Scientist: The target is an N-acetyltransferase domain-containing protein from Peptostreptococcaceae, and the binder is a nanobody. Residues are counted straight along each chain.
Target sequence: MEHIIKRYDVLDADGLSNMMREFYSTPGVLHKIDDSNIKSTIALLNQKSPFAEAFILKMDSNMVGYVLLAFTYSNEAGGSVVWIEEIYIKKEYRNRRLSNELLDYVIQEYPNTARFRIDMVKDNVESMALFSSFGFEELKYLQFIKER
Starting nanobody: QVQLQESGGGLVQPGGSLRLSCAASGLISSIRAMGWFRQAPGKEREFVAMIYLSGSYPDYADSVKGRFTISRDNGKNTVYLQMDSLKPEDTAVYYCAAKLYIRLNPGIYVVKDSWGQGTQVTVSS

Predicted structure:
């Protein structure tokens, strides 16, 4: 089975935006997303910001999935950190191990990173199984946020 | 180009064990995952197990979890499938598979599957 993993470019904007809307409609997220947030993220990607990157999975010219990354530095980790913000495969393409392929691609694309991170809801058994199979472990800090 | 050669198939009684192996040769630097699929007569080829270069633990189909173990020989580009507690429904041709990442352009990769010729596993009932 042949398919393509490619770096996001501006021609992918509409397709990625649609997949983001689908992702935030799944039970795997805690909050709904405003369309203005999606537009801001697309603008950030179009500017080629060092803070974010996206990769698109295509099959027969159809967009079937994506991964959205964010980049930080961690003194605790001793280097750069790749955050896997979103990883999504369209429902009709699931059960083909495509999430495994995207995750493997990301890990190999950033060989010098000190840490990979993801947040997931507590009862997301499928995501827990996927990431555990790649050696991810629970990081037991509490997370706190302050909205502005 | 990657060539995959399976071995270890055969006839076994229910409850028995077999160990399959698959050696990769050719353009092995493009291999990112190796594993096993199987195809019973009249059925579509189905996933059995896969091990990714960056993965810590293998991925298994639910139907074989706990009974089959995939492993990789470091430095020999060989994967093995230890099949225990075999059942008649495990009867199939077992294909070694490799996932190759082939760079077309900067930032564009084709993920391509390469397949072996298959090895027959028959669990007599």
């Amino acid at each position: 089975m042949e398919h393509i993993i490619k770096r996001y470019d501006v021609l992918d904007a509409d397709g990625l935006s649609n997949m983001m809307r689908e992702f935030y409609s799944t039970p795997g997220v805690l909050h709904k997303i405003d369309d203005s947030n999606i537009k801001s993220t697309i603008a950030l990607l179009n500017q080629k910001s060092p803070f974010a990157e996206a990769f698109i999975l295509k099959m027969d010219s159809n967009m079937v999935g994506y991964v959205l990354l964010a980049f930080t530095y961690s003194n605790e980790a001793g280097g750069s950190v790749v955050w896997i913000e979103e990883i999504y495969i369209k429902k009709e393409y699931r059960n083909r191990r495509l999430s495994n392929e995207l995750l493997d691609y990301v890990i190999q694309e950033y060989p010098n990173t000190a840490r990979f991170r993801i947040d997931m809801v507590k009862d997301n058994v499928e995501s827990m199984a996927l990431f555990s199979s790649f050696g991810f472990e629970e990081l037991k800090y509490l997370q706190f946020i302050k909205e502005r | 180009q990657v060539q995959l050669q399976e071995s270890g198939g055969g006839l076994v009684q229910p409850g028995g064990s077999l160990r399959l192996s698959c050696a990769a040769s050719g353009l092995i630097s493009s291999i990112r995952a190796m594993g096993w699929f199987r195809q019973a007569p009249g059925k579509e080829r189905e996933f059995v197990a896969m091990i990714y270069l960056s993965g810590s633990y293998p991925d298994y189909a639910d139907s074989v979890k706990g009974r089959f173990t995939i492993s990789r020989d470091n430095g020999k580009n060989t994967v093995y499938l230890q099949m225990d507690s075999l059942k008649p429904e495990d009867t199939a041709v077992y294909y070694c598979a490799a996932k190759l990442y082939i760079r077309l352009n900067p930032g564009i990769y084709v993920v391509k599957d390469s397949w072996g010729q298959g090895t027959q596993v028959t669990v007599s009932s």
No assay stands behind any of this: the structures and every effect on binding are a model's predictions. What does Y101→K in CDR3 do?

Colleague: Predicted affinity stays about level, so the starting design remains the best design so far. The side chain of Y101 H-bonds to the backbone of the target's E101 and to D104, and it packs against Y105. K101 keeps only the Y105 packing, while the binder's Y52 gains an H-bond to the target's E101. That new bond may offset part of the loss.

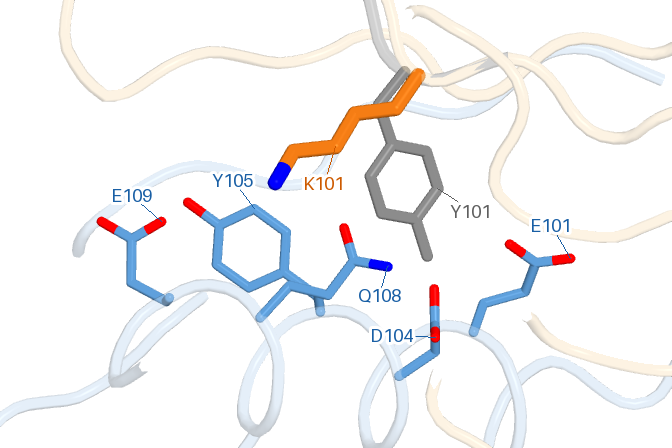
Y101→K in close-up, with the old side chain in gray, the new one in orange, and target residues E101, D104, Y105, Q108 and E109 in blue. Only one of the repeated predictions is pictured each time, with dashes for its possible hydrogen bonds; the discussion ignores those that don't recur across predictions.

Scientist: And L53→D in CDR2, on that same starting design?

Colleague: The predicted effect is close to nil, and the mutation isn't carried forward. L53 only grazes the target's D104, and D53 sits just as loosely near D104 and Q108. Next to it, S54 picks up H-bonds to D104 and Q108. A negative charge near D104 should be slightly unwelcome, which may cancel what S54 gains.

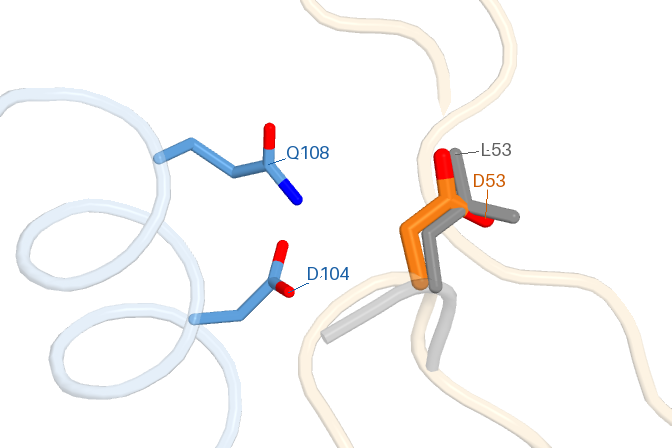
L53→D in close-up, beside target residues D104 and Q108.

Scientist: Next is a pair: R32→E in CDR1 with V111→Y in CDR3.

Colleague: This design comes out behind in the prediction, so the starting design still leads. Before the change, R32 packs on the target's Q108, while V111 packs on H3 and I5 and pairs with H3 backbone to backbone. Neither new side chain is placed reliably, so their contacts can't be read. E32 would bring negative charge towards an acidic stretch of the target, a plausible handicap, but the pair doesn't show which mutation costs more.

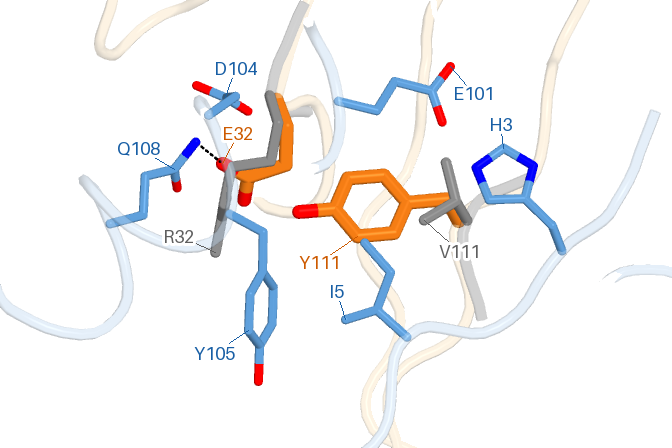
R32→E and V111→Y in close-up, with target residues H3, I5, E101, D104, Y105 and Q108.

Scientist: What about Y57→L, at the end of CDR2?

Colleague: Computed binding barely changes, and Y57 stays. Both residues pack on the target's S133 and share a backbone-to-backbone H-bond with it. Since that bond doesn't depend on the side chain, swapping an aromatic ring for a smaller greasy group probably matters little here.

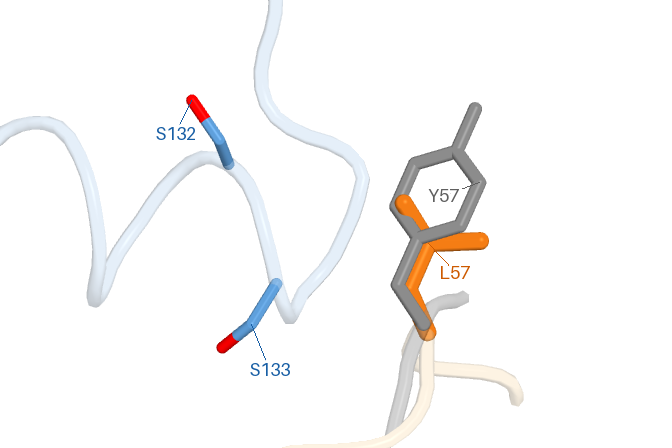
Y57→L in close-up, against target residues S132 and S133.

Scientist: Does K112→Y, late in CDR3, change anything?

Colleague: Not noticeably: it is expected to bind about as well as the best design so far, which is kept. K112 packs on the target's E2, and Y112 has no lasting contact. Losing an attraction between opposite charges with so little effect suggests that this contact contributes little.

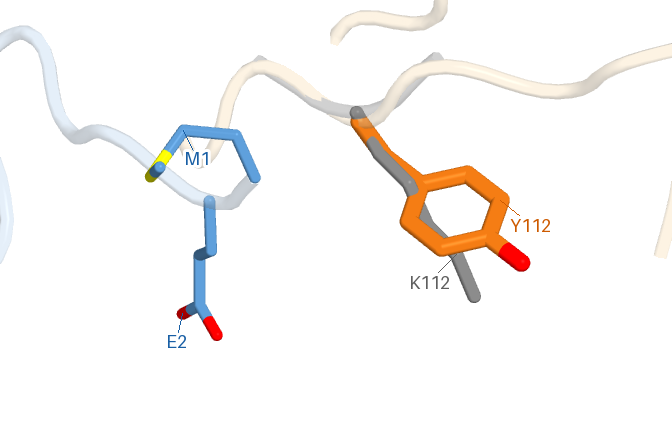
K112→Y in close-up, near target residues M1 and E2.

Scientist: Now two neighbours in CDR2 together, S56→R and Y57→W.

Colleague: Predicted affinity is again roughly unchanged, and neither mutation is kept. Both positions hold their backbone-to-backbone H-bonds with the target's S133. R56 adds packing on G135 and a salt bridge with E137, and W57 spreads onto S132. The extra contacts bring no visible gain, perhaps because a salt bridge at an exposed edge is often worth little.

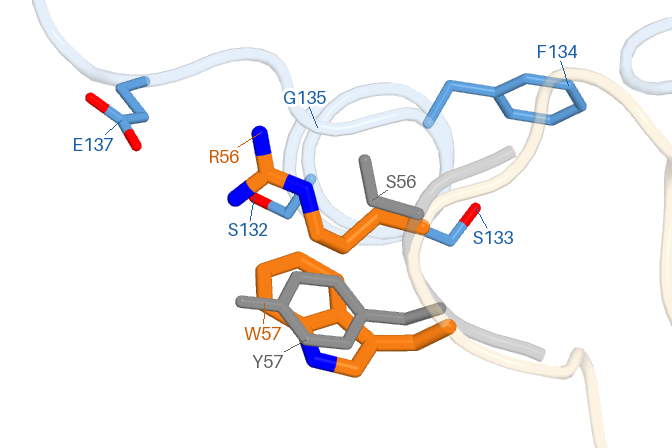
S56→R and Y57→W in close-up, with target residues S132, S133, F134, G135 and E137.

Scientist: Then Y57→H, by itself?

Colleague: This one is also predicted to be on a par with the best design so far, so Y57 remains. H57 still packs on the target's S133 and keeps the backbone pairing, and its side chain adds an H-bond to the backbone of S132. As with L57, the shared backbone bond may be what counts at this position.

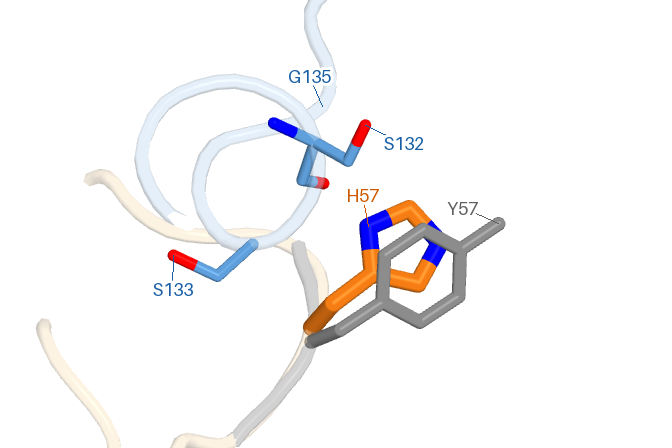
Y57→H in close-up, with target residues S132, S133 and G135.

Scientist: Back to CDR3: how does Y109→V fare?

Colleague: It is expected to be a far stronger binder, and V109 becomes part of the best design so far. The residue's own contacts look much the same: a backbone-to-backbone H-bond with the target's I5 and packing on Y105. Over in CDR2, S54 gains a backbone H-bond to D104 and packing on D104 and F134. A smaller, greasy side chain may simply fit better between strand and helix, though the contacts don't account for so large a gain.

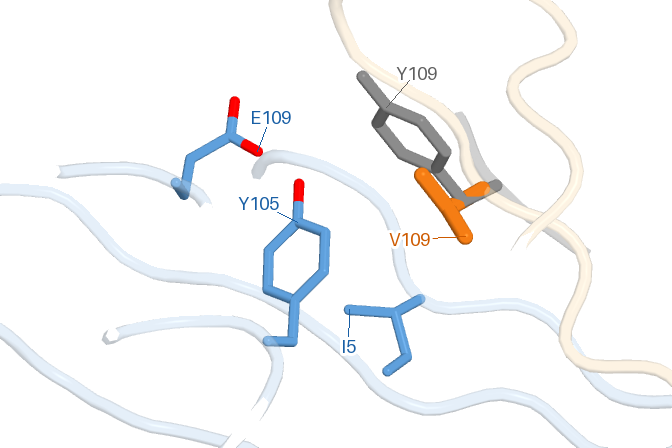
Y109→V in close-up, with target residues I5, Y105 and E109.

Scientist: With V109 in place, what follows from Y52→T in CDR2?

Colleague: Predicted affinity falls, and Y52 is retained. Y52 lies across the target's N100, E101, D104 and F134, whereas T52 reaches only F134. S54 also loses its contacts with D104 and I107. Y57 and D59 pick up new ones, but they don't make up the difference. T is probably too small to cover this patch of helix.

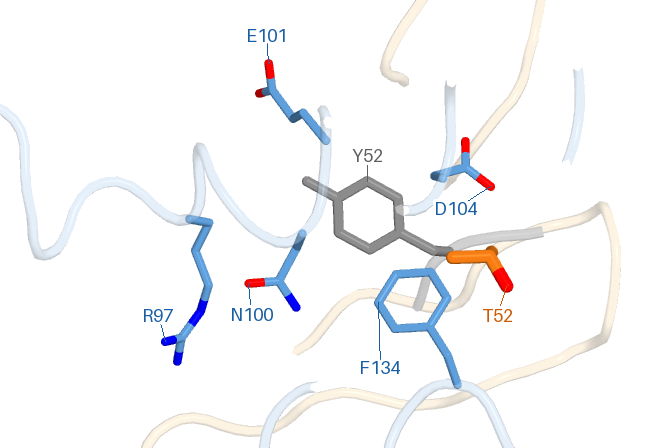
Y52→T in close-up, with target residues R97, N100, E101, D104 and F134.

Scientist: And G107→D in CDR3, also on the V109 design?

Colleague: Computed binding goes up, and D107 joins V109 in the best design so far. G107 offers only a backbone-to-backbone H-bond with the target's R7. D107 keeps that bond and adds packing and a salt bridge with R7. Nearby, I108 and V110 now pack on I4, and V111 on E101, while K112 lets go of E2. Opposite charges meeting at R7 are the likeliest source of the gain.

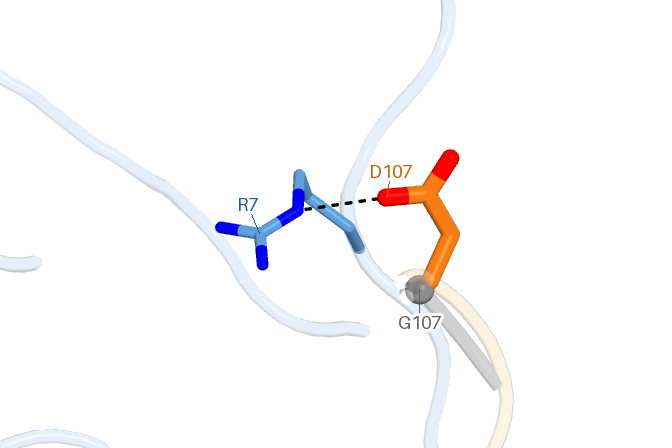
G107→D in close-up, beside target residue R7.

Scientist: Take that design and make two mutations, Y52→W in CDR2 and P106→Y in CDR3.

Colleague: The pair comes out ahead in the prediction, and both are carried forward. W52 covers the same target residues as Y52 did: N100, E101, D104 and F134. P106 hardly meets R7, but Y106 packs on it and adds a backbone H-bond. R32 also gains packing on D104. Larger aromatic surfaces at both sites could explain the rise, but their shares can't be separated.

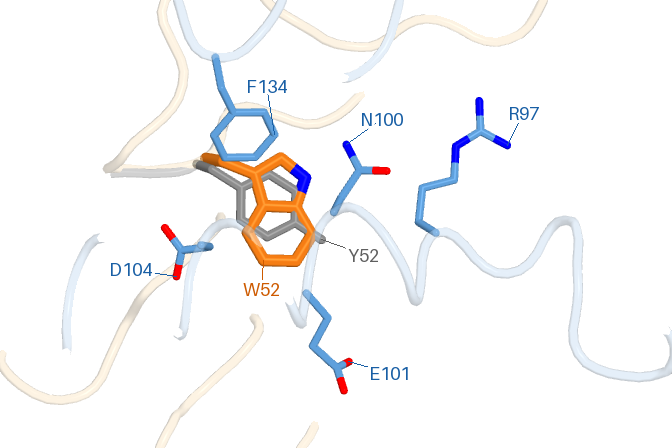
Y52→W in close-up, with target residues R97, N100, E101, D104 and F134.

Scientist: Two CDR3 positions change again: Y106→G and V109→H.

Colleague: This design is predicted to be a weaker binder, so Y106 and V109 stay. G106 gives up nearly all contact with the target's R7. H109 keeps the backbone bond to I5 and the packing on Y105, and even adds an H-bond to Y105. Elsewhere, Y101 loses its H-bond to D104. The missing aromatic surface at 106 is a reasonable suspect, but H109 may be at fault too.

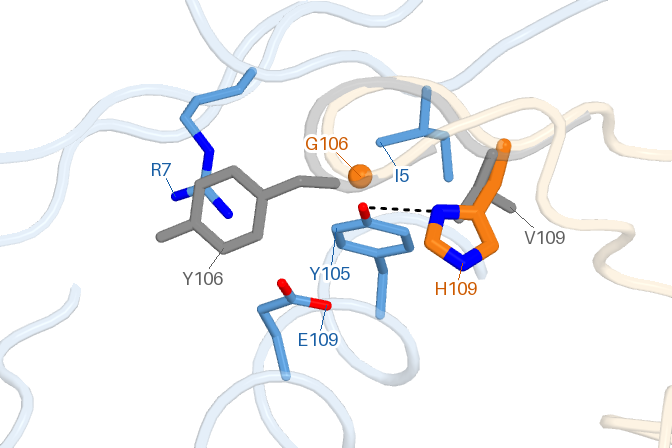
Y106→G and V109→H in close-up, with target residues I5, R7, Y105 and E109.

Scientist: What does V111→N do on its own?

Colleague: The predicted effect is negative, and V111 is kept. N111 still pairs with the target's H3 through the backbone and packs on H3 and I5. It trades packing on E101 for an H-bond to it, and S54 loses its backbone H-bond to D104. A polar side chain probably pays a price for being pressed against greasy I5.

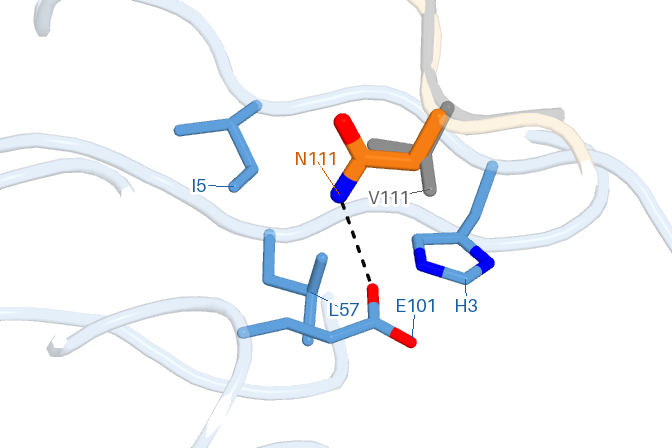
V111→N in close-up, with target residues H3, I5, L57 and E101.

Scientist: R32→K in CDR1 keeps the positive charge. Is that enough?

Colleague: It doesn't appear to be: the design falls behind in the prediction, and R32 stays. In the best design so far, R32 packs on the target's D104 and Q108, with a salt bridge to D104 and an H-bond to Q108. K32 only brushes both residues, although L53 and S54 move into contact with Q108. The broader, flatter head group of R probably lets it engage both residues at once.

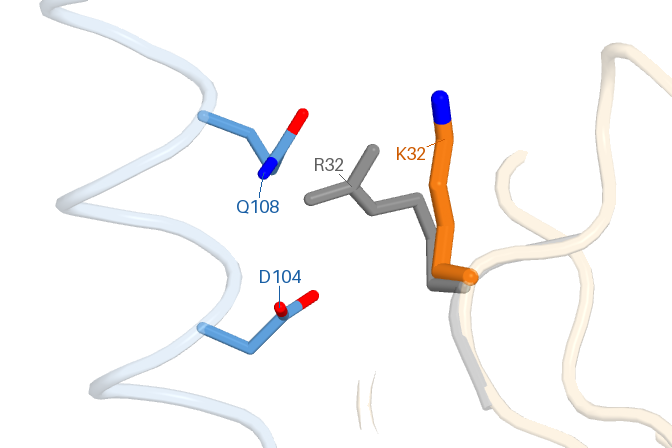
R32→K in close-up, with target residues D104 and Q108.

Scientist: Suppose both charges go, with R32→L in CDR1 and K99→G in CDR3.

Colleague: Computed binding drops sharply, and the best design so far is unchanged. R32 gives up its salt bridge with the target's D104, and K99 its salt bridge with E101. The model can't settle where L32 and G99 sit, so their own contacts stay unknown. Removing two positive charges that face an acidic helix is a likely cause, with no way to divide the blame.

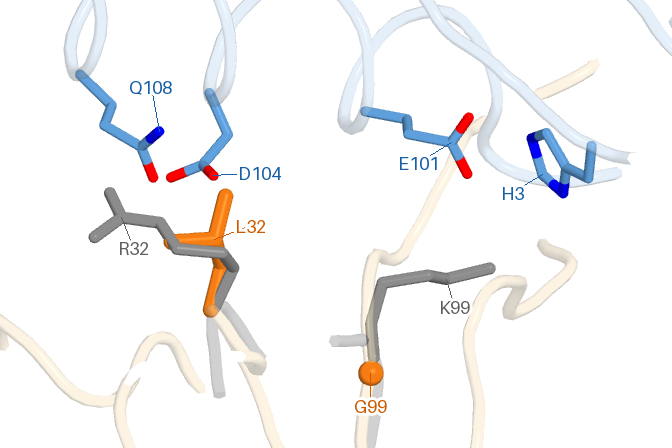
R32→L and K99→G in close-up, the variant laid onto the earlier design's pose, with target residues H3, E101, D104 and Q108.

Scientist: How about L53→P in CDR2 with D59→G just after it?

Colleague: Predicted affinity declines, and neither mutation is adopted. P53 touches the target's D104 as lightly as L53 did. D59 has a salt bridge with R97, and G59 has no stable contact at all. R32 also loses its packing on D104. The lost charge pairing at R97 is the clearest change, though a stiff P in the loop could contribute.

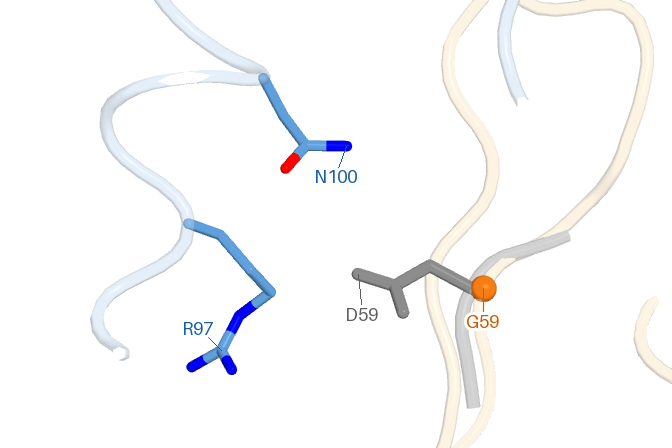
D59→G in close-up, with target residues R97 and N100.

Scientist: Then Y101→V and D107→E, both in CDR3?

Colleague: The prediction puts this design level with the best design so far, which stands. V101 loses both H-bonds and the packing on the target's Y105. E107 keeps its packing and backbone pairing with R7 but not the salt bridge. V109 gains packing on I5, and K112 on E2. Those small gains may balance the losses, but the contacts alone would have suggested a drop.

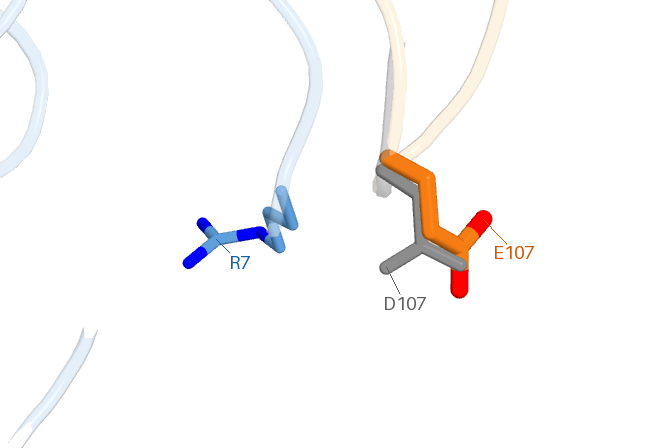
D107→E in close-up, beside target residue R7.

Scientist: And S56→R in CDR2 with Y101→W in CDR3?

Colleague: It is expected to bind less well, so S56 and Y101 remain. R56 keeps the backbone pairing with the target's S133 and packs on F134 and G135, but the S56 side chain's H-bond to the backbone of G135 is gone. W101 packs on D104 and Y105 without either of Y101's H-bonds. Lost polar contacts may outweigh the added bulk, and the two mutations can't be told apart.

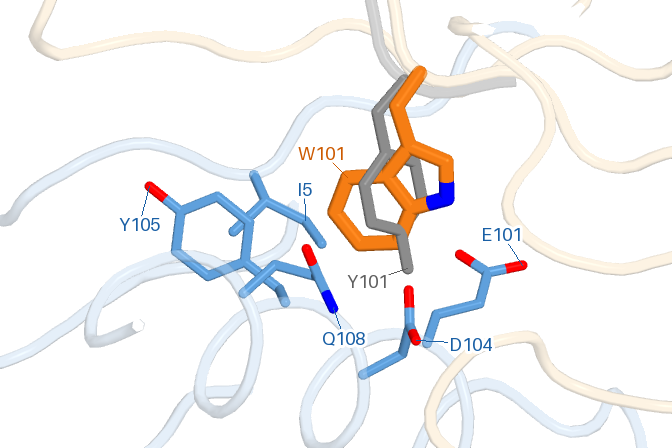
Y101→W in close-up, with target residues I5, E101, D104, Y105 and Q108.

Scientist: Which design leads overall?

Colleague: The one carrying Y52→W, P106→Y, G107→D and Y109→V, predicted to bind far more strongly than the starting nanobody.
Best design overall: QVQLQESGGGLVQPGGSLRLSCAASGLISSIRAMGWFRQAPGKEREFVAMIWLSGSYPDYADSVKGRFTISRDNGKNTVYLQMDSLKPEDTAVYYCAAKLYIRLNYDIVVVKDSWGQGTQVTVSS

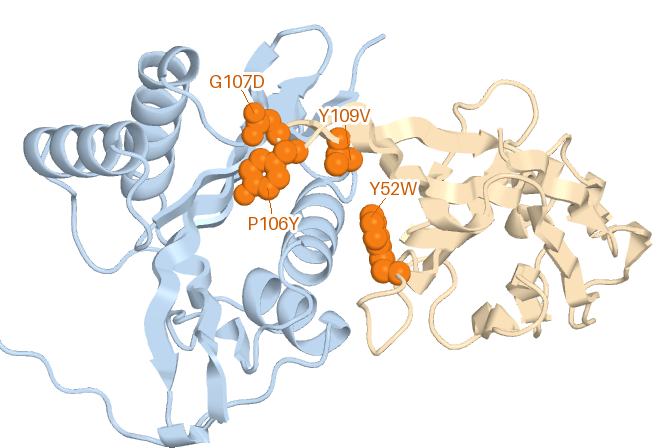
The whole complex, with the target in pale blue, the binder in pale orange, and the side chains that differ from the start as orange spheres.

Scientist: So what does this target want from a binder?

Colleague: The predictions favor a binder that meets two surfaces: the edge strand from H3 to R7, and the acidic helix around E101, D104 and Q108.

Along the strand, CDR3 pairs backbone to backbone. Position 109 favors small, greasy V over Y, and H did poorly in a pair. Position 111 also favors V, since polar N alone lowers the prediction. At 107, D beats G, probably by meeting R7's charge; E held level, but only alongside Y101→V. Y106 looks useful beside R7, though it was never tested alone.

On the helix, position 32 favors R: K alone falls short, and E and L did poorly in pairs. Position 52 needs a broad aromatic. T is too small, and W arrived together with Y106, so its own benefit is unproven. K99 and D59 form salt bridges with E101 and R97 that seem worth keeping, though each was lost only alongside another mutation.

Other positions are forgiving. Y57 accepts L or H, Y101 accepts K, and L53→D and K112→Y change little. R at 56 brought no gain in either pair. What to avoid is negative charge facing the acidic helix at 32, polar groups against I5, and small residues where an aromatic covers the helix.